Nanobody design against a Costars domain-containing protein from Sar

Target sequence: MQDKINDEIEELKKDIQRLGKKNTLGKFSVPFGQLFDDEKAQQYYEALVGTLKAAKKQGVVDFQGQILLKGQHDKIEIILNQE

Starting nanobody, numbered sequentially along the chain: DVQLVESGGGLVQAGGSLRVSCAASGRTSSTDIMGWFRQAPGKEREFVAAIIWSSGTTYYADSVKGRFTISRDSAKNTVYLQMNSLKPEDTAVYYCAAFGNSNINVKNPGEELGYWGQGTQVTVSS

Predicted structure:
């Protein structure tokens, strides 16, 4: 379980860099909706929001709020803190 | 509307330290990020440091990393920038800003990032 989540978190770093752009804070970031809608991400992540919350707890990413709901939070930027 | 008031700027010798403060009023969850930008004469305004209120996560420009520390006091709705090992290159007007997560991709100097303070002058003499 933990090894699968850690594998997904490592892949998440690559996907955020692939889809995102460096922001004003000097970090790669991508809107949640764009990451969610990405075809590769839809096939790879078992539960993307769960992976994002685990990555946030580990300090790998940051984003505003505690809940990410498709549609409602599409514009929330997922910031990559650890490459 | 959010109002930001900077204080603590001044003249300091190279190698010295200075702390600037930014008191915010009217801030809401839509302005979850507070940070510092600076502008030297004849140069574009540049990012210095930021903090995310909800997580406490901090960000620094490479030019100040290891020398500057951003912090917050949630009870006072205030952000601090502790500037150590100051260099003449740090001389600038330092602006406090408050903005939302979805606004962090503003790239042009004239584009609205969010709310800005009036600025405080920091001068580092050699």
């Amino acid at each position: 379980m933990q090894d699968k989540i850690n594998d997904e978190i490592e892949e998440l770093k690559k996907d955020i860099q692939r889809l995102g752009k460096k922001n004003t804070l000097g970090k790669f970031s991508v809107p949640f909706g764009q990451l969610f809608d990405d075809e590769k991400a839809q096939q790879y992540y078992e539960a993307l929001v769960g992976t994002l919350k685990a990555a946030k707890k580990q300090g790998v990413v940051d984003f505003q709020g505690q809940i990410l709901l498709k549609g409602q939070h599409d514009k929330i930027e997922i910031i990559l803190n650890q490459e | 509307d959010v109002q930001l008031v900077e204080s603590g700027g001044g003249l300091v010798q190279a190698g010295g330290s200075l702390r600037v403060s930014c008191a915010a009023s009217g801030r809401t969850s839509s302005t979850d990020i507070m940070g510092w930008f600076r502008q030297a004469p004849g140069k574009e305004r540049e990012f210095v440091a930021a903090i995310i209120w909800s997580s406490g996560t901090t960000y620094y420009a490479d030019s100040v990393k290891g020398r500057f520390t951003i912090s917050r006091d949630s009870a006072k709705n205030t952000v601090y920038l502790q500037m150590n090992s100051l260099k003449p290159e740090d001389t600038a007007v330092y602006y406090c800003a408050a903005f939302g997560n979805s606004n962090i991709n503003v790239k042009n100097p004239g584009e609205e990032l969010g709310y800005w303070g009036q600025g405080t002058q920091v001068t580092v003499s050699s």

All structures and effects described here come from a prediction model and may not reflect real binding.

1. Under binder replacements D32→Y and N105→K, predicted binding is far worse than for the starting design. Originally D32 grazes target Q64, and N105 in CDR3 hydrogen-bonds to target E77. Lysine could in principle pair with that glutamate, but the mutant has no reliable pose to show what goes wrong.

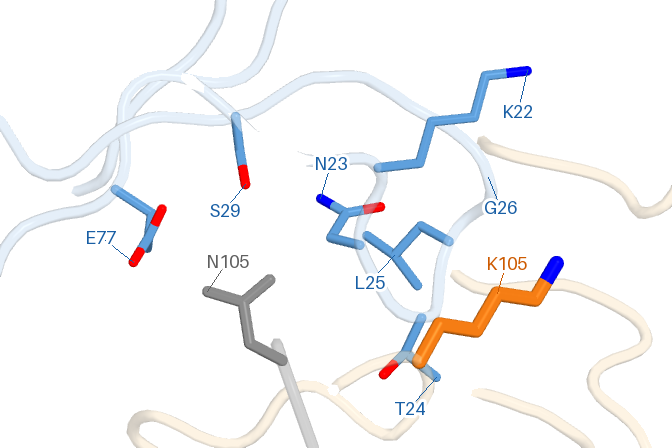
Binder N105→K overlaid on the earlier pose near target N23, S29 and E77, with the old side chain gray, the new one orange and target residues blue. Throughout, dashed lines are the polar contacts of just the one model drawn; the discussion ignores those that don't recur across predictions.

2. There is reason to expect that S54→V with V106→I makes binding much weaker. In the starting design, S54 in CDR2 has no steady contact, while V106 hydrogen-bonds through its backbone to target T24. Isoleucine has the same backbone, so the contacts do not explain why the model cannot place this mutant.

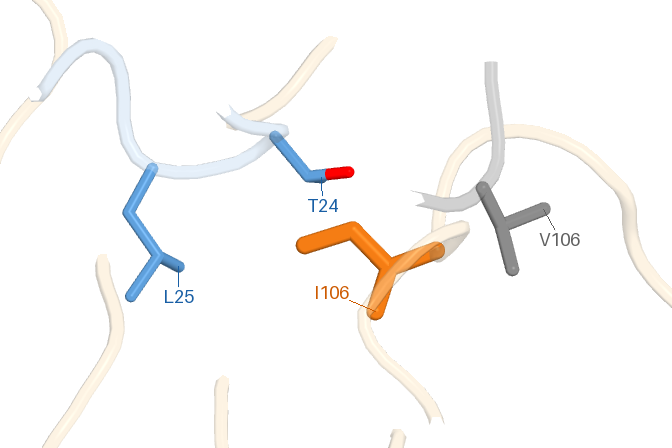
Binder V106→I overlaid on the earlier pose near target T24 and L25.

3. Once A50→W and K107→W are made, the binder is predicted to grip far more loosely. A50 in CDR2 only brushes target L25, and K107 in CDR3 has no lasting contact. No dependable pose emerges, perhaps because one or both tryptophans crowd the surroundings of that target loop.

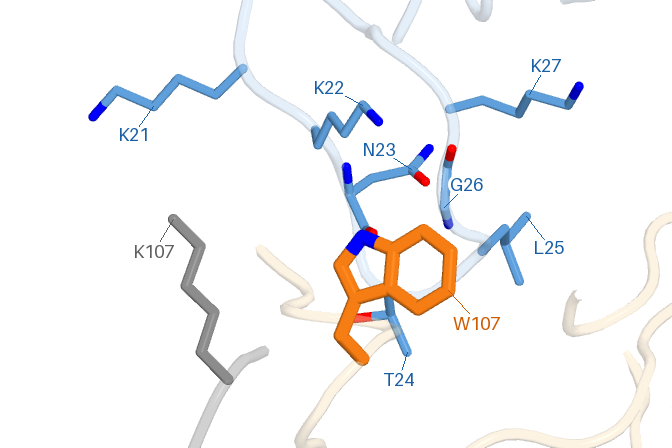
Binder K107→W overlaid on the earlier pose near target residues K21 to K27.

4. Should S29→Y and S55→N be adopted, the target is expected to be held much more weakly. Binder S29 in CDR1 makes a backbone hydrogen bond to target Q64, and S55 in CDR2 bonds to target D62. The new pose is uncertain; the longer asparagine may miss the geometry that lets a small hydroxyl meet D62, though the tyrosine could also be responsible.

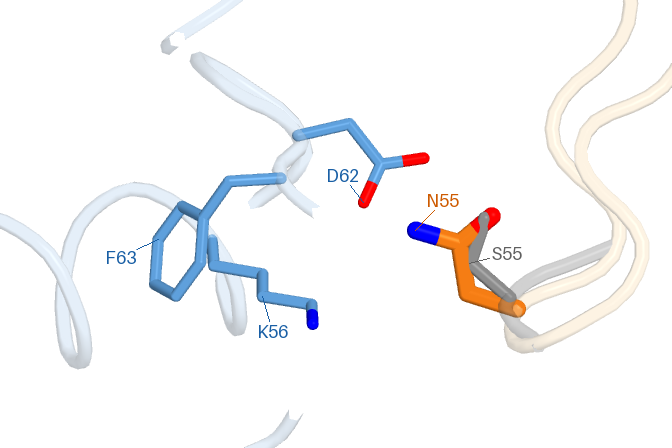
Binder S55→N overlaid on the earlier pose near target K56, D62 and F63.

5. Under S29→Q and I52→E in the binder, modelled binding is far worse, so the starting design remains the best design so far. The first replacement alters the residue that bonds to target Q64. The second puts a negative charge where I52 skims target D62, which suggests repulsion, although no trustworthy pose confirms it.

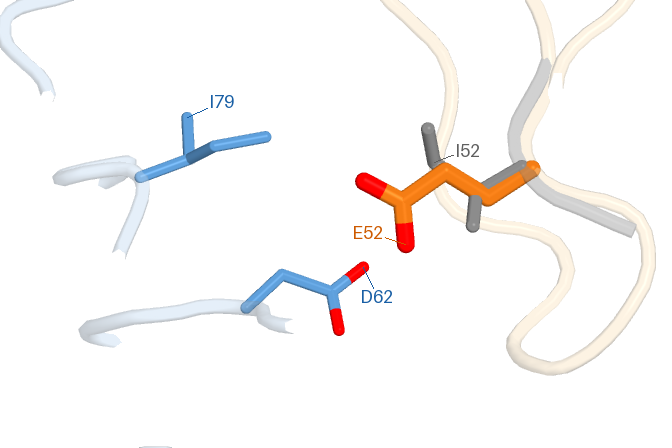
Binder I52→E overlaid on the earlier pose near target D62 and I79.

6. There is reason to expect that Y59→H with K107→Y weakens binding greatly. Y59 in CDR2 lies against target L25, K27, I79 and N81 and hydrogen-bonds to N81, whereas K107 has no steady partner. The mutant is not placed with confidence. A smaller histidine plausibly cannot span the patch that tyrosine covers.

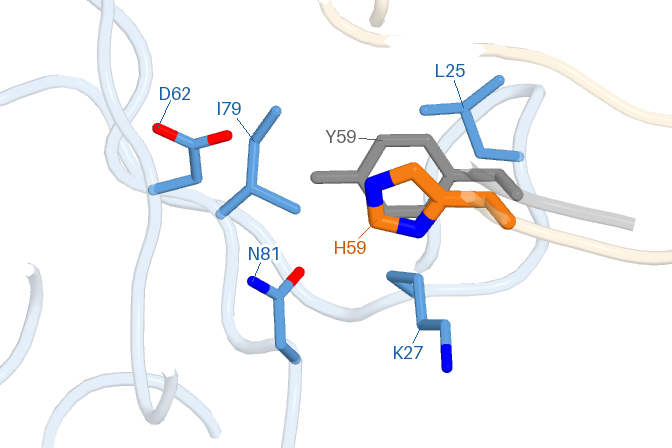
Binder Y59→H with target L25, K27, I79 and N81.

7. Once I52→V and I104→L are made, the binder is predicted to grip more tightly than the starting design. V52 grazes target D62 just as I52 does. In CDR3, L104 keeps the packing against target N23, E77 and I79 and the backbone hydrogen bonds with T24, and adds contact with L25. Binder N105 also settles against target N23. Leucine branches farther from the backbone and may fill this site better, though its effect is not isolated. Both replacements are carried forward in the best design so far.

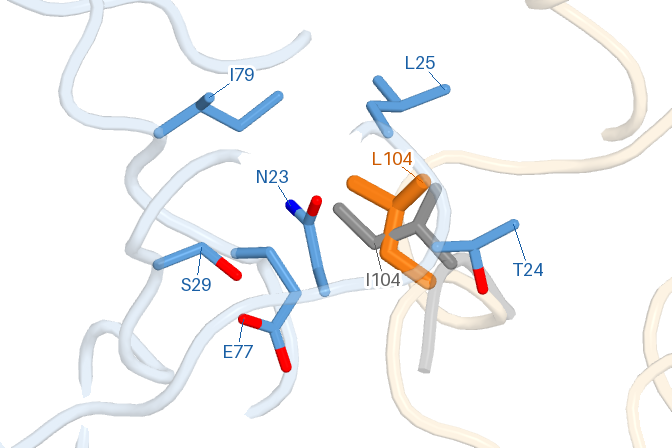
Binder I104→L with target N23, T24, L25, E77 and I79.

8. Should N105→D and P109→L be adopted, the predicted hold is far weaker than in mutant 7. There, N105 rests against target K21 and N23 and hydrogen-bonds to target S29 and E77, while P109 brushes T24. The new pose is unresolved. Aspartate loses the amide donor and brings negative charge near E77, and removing proline may loosen CDR3.

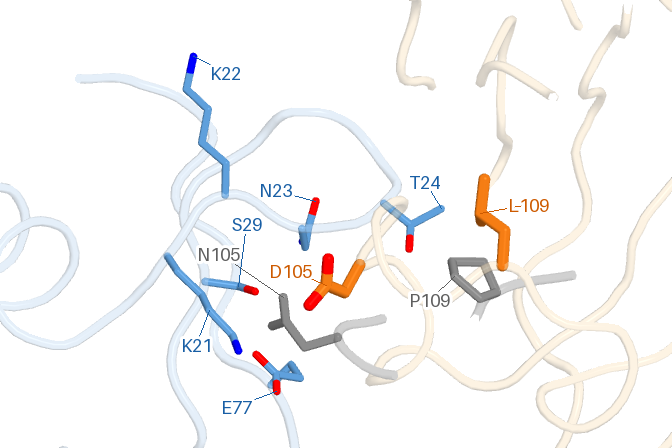
Binder N105→D and P109→L overlaid on the earlier pose near target K21, N23, T24, S29 and E77.

9. Under N101→F and L104→V, computed binding is far worse than for the best design so far. N101 in CDR3 contacts target Q64 and E77 and hydrogen-bonds to the E77 backbone. F101 instead lies against target D62, F63, Q64 and I79, while V104 keeps the same partners as leucine. Hydrogen bonds from binder S29 to target Q64 and from binder N105 to target E77 also disappear. The wider aromatic contact apparently fails to repay the lost polar bonds, though the smaller valine may contribute.

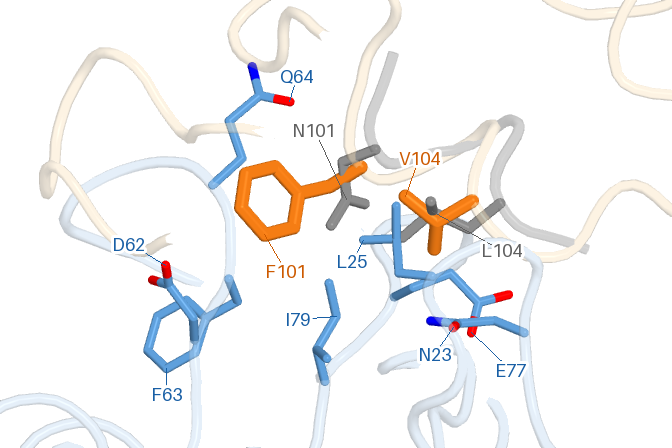
Binder N101→F and L104→V with target L25, D62, F63, Q64, E77 and I79.

10. There is reason to expect that N101→D with L113→T makes binding much weaker. L113 in CDR3 only just reaches target T24, but N101 bonds to the backbone of target E77. No reliable pose results. Aspartate keeps asparagine's shape yet cannot donate a side-chain hydrogen bond, and its charge may suit the neighbouring glutamate poorly.

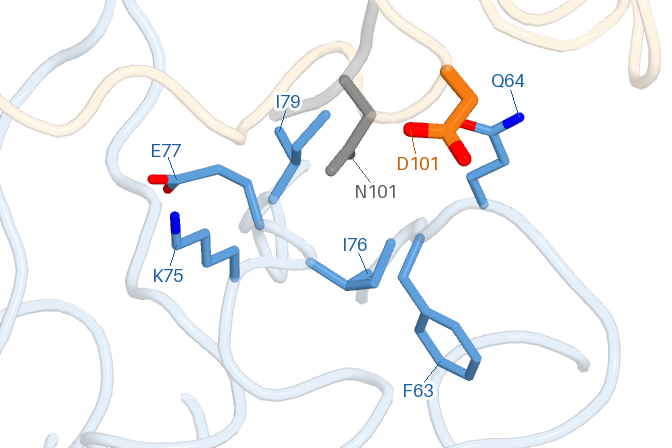
Binder N101→D overlaid on the earlier pose near target Q64, I76 and E77.

11. Once A50→Y and N101→W are made, the predicted grip is far looser than that of the best design so far. Large rings replace the alanine skimming target L25 and the amide bonded to target E77. The model cannot settle on a pose. Together with mutants 3 and 9, this suggests that aromatics suit neither position, although none is tested alone.

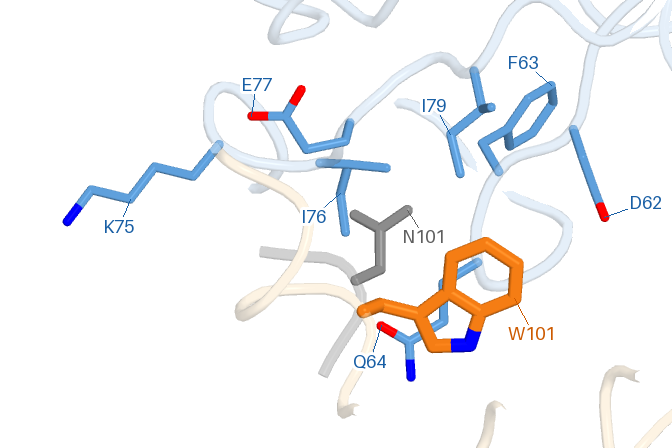
Binder N101→W with target F63, Q64, E77 and I79.

12. Should V52→A and Y59→I be adopted, the target is expected to be held much more weakly. V52 has only a faint contact with target D62, so the likelier cost is at 59. Isoleucine lacks both the ring that covers target L25, K27 and I79 and the hydroxyl for N81. Without a dependable pose, this remains an inference.

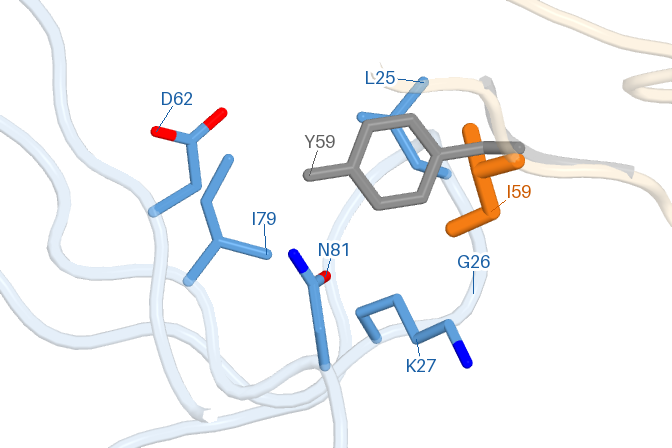
Binder Y59→I overlaid on the earlier pose near target L25, K27, I79 and N81.

13. Under Y59→G and L104→M, predicted binding is far worse, and mutant 7 stays the best design so far. Glycine gives up the tyrosine's packing and hydrogen bond, leaving a faint touch on target L25. M104 retains the backbone bonds with target T24 and most of leucine's packing, but loses E77. Binder F47 gains contact with target T24, while binder F99 leaves target L25 and binder N105 leaves target N23. The missing tyrosine is probably the larger loss.

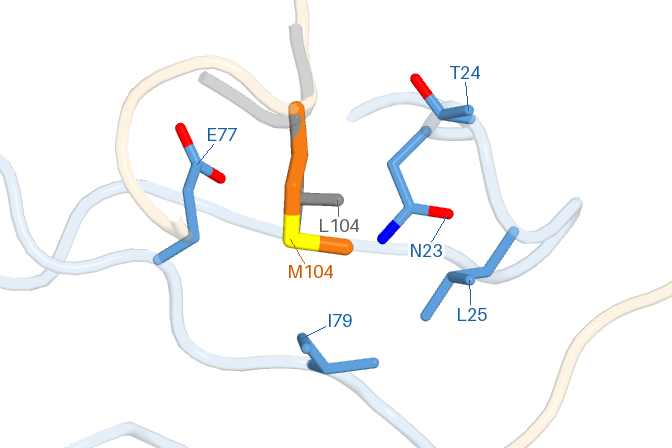
Binder L104→M with target N23, T24, L25, E77 and I79.

14. There is reason to expect that S55→D with N105→D weakens binding greatly. S55 hydrogen-bonds to target D62 and N105 to target E77, so each replacement sets a carboxylate where a donor faces an acid. Repulsion is a plausible cause, but the mutant's placement is too uncertain to check.

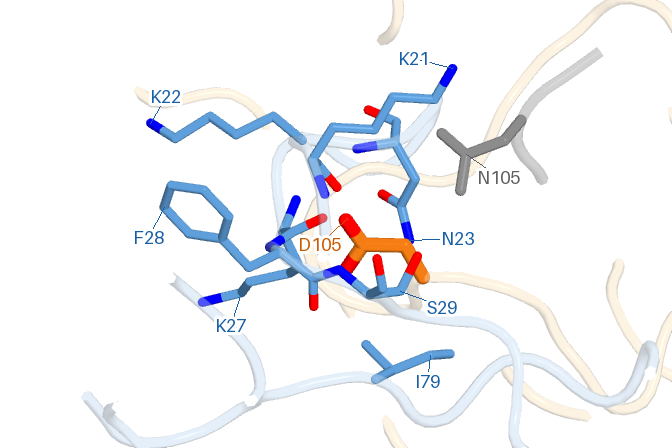
Binder N105→D overlaid on the earlier pose near target K21, N23 and S29.

15. Once S102→V and N105→Q are made, the binder is predicted to grip more tightly than mutant 7. In CDR3, V102 trades serine's hydrogen bond to the target K75 backbone for packing against K75 and I76. Q105 gives up the E77 bond and K21 packing, keeps the N23 contact and the bond to target S29, and adds bonds to the backbones of target K21 and S29. Nonpolar contact at 102, the longer amide at 105, or both may explain the gain. Both replacements join the best design so far.

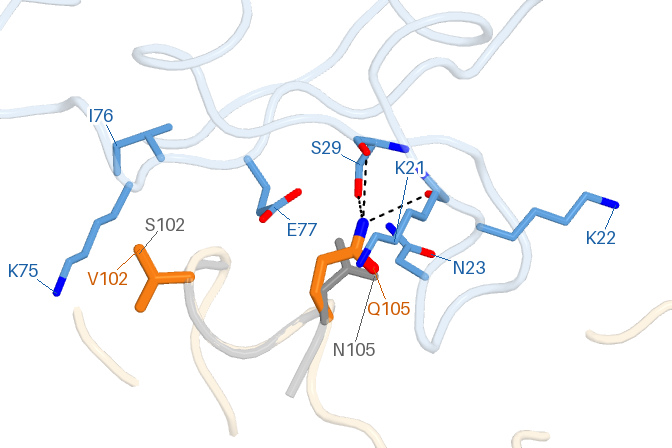
Binder S102→V and N105→Q with target K21, N23, S29, K75, I76 and E77.

16. Should Q105→G and G114→D be adopted, the expected hold is far weaker than in mutant 15. Glycine removes the side chain that bonds to target K21 and S29 and rests on N23; G114 in CDR3 has no steady contact. No confident placement is found. Losing the amide is the simplest explanation, though aspartate at 114 could also disturb the loop.

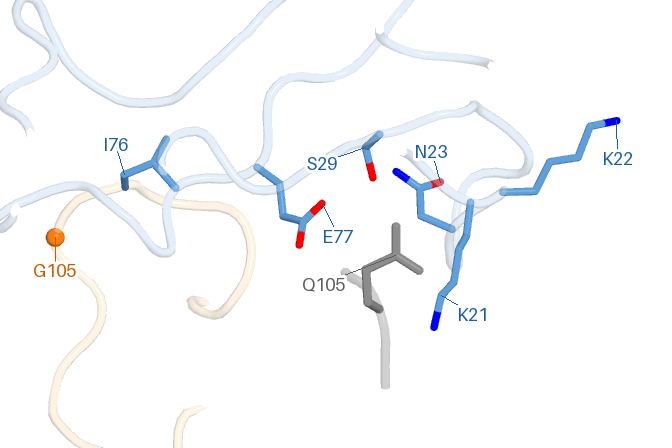
Binder Q105→G overlaid on the earlier pose near target K21, N23 and S29.

The best design overall is mutant 15, carrying I52→V, S102→V, I104→L and N105→Q. It is predicted to bind far better than the starting design, with moderate confidence in its interface.

Final sequence: DVQLVESGGGLVQAGGSLRVSCAASGRTSSTDIMGWFRQAPGKEREFVAAIVWSSGTTYYADSVKGRFTISRDSAKNTVYLQMNSLKPEDTAVYYCAAFGNVNLQVKNPGEELGYWGQGTQVTVSS

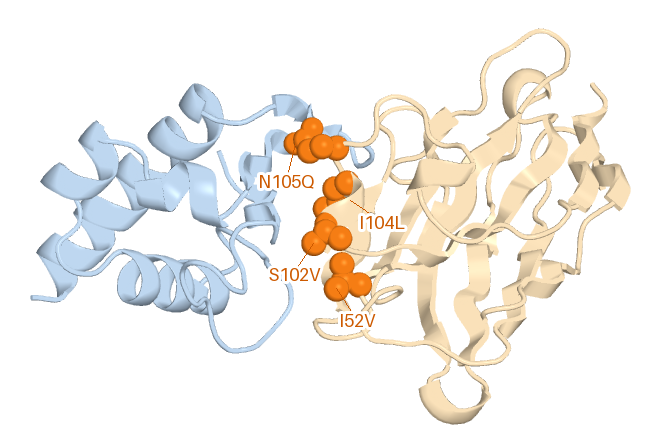
The whole final complex, with the target pale blue, the binder pale orange and the side chains that differ from the start as orange spheres.

For this target, the predictions favor a CDR3 that combines aliphatic packing with neutral amides. Binder L104 fits among target N23, L25, E77 and I79 while its backbone pairs with T24, and V102 covers target K75 and I76. Binder N101 bonds to the backbone of target E77, and Q105 to target K21 and S29. In CDR2, the predictions favor tyrosine at 59 across target L25, K27, I79 and N81, and small hydroxyl side chains at 55 and 57 facing target D62. Binder F37, F47 and F99 rest against the target's T24–L25 loop, while binder S29 and D32 meet target Q64.

Because every replacement comes paired with another, the cautions are tentative. The predictions disfavor acids facing target D62 or E77, large rings at binder positions 50, 101 and 107, smaller substitutes for Y59, and lysine or glycine in place of the amide at 105.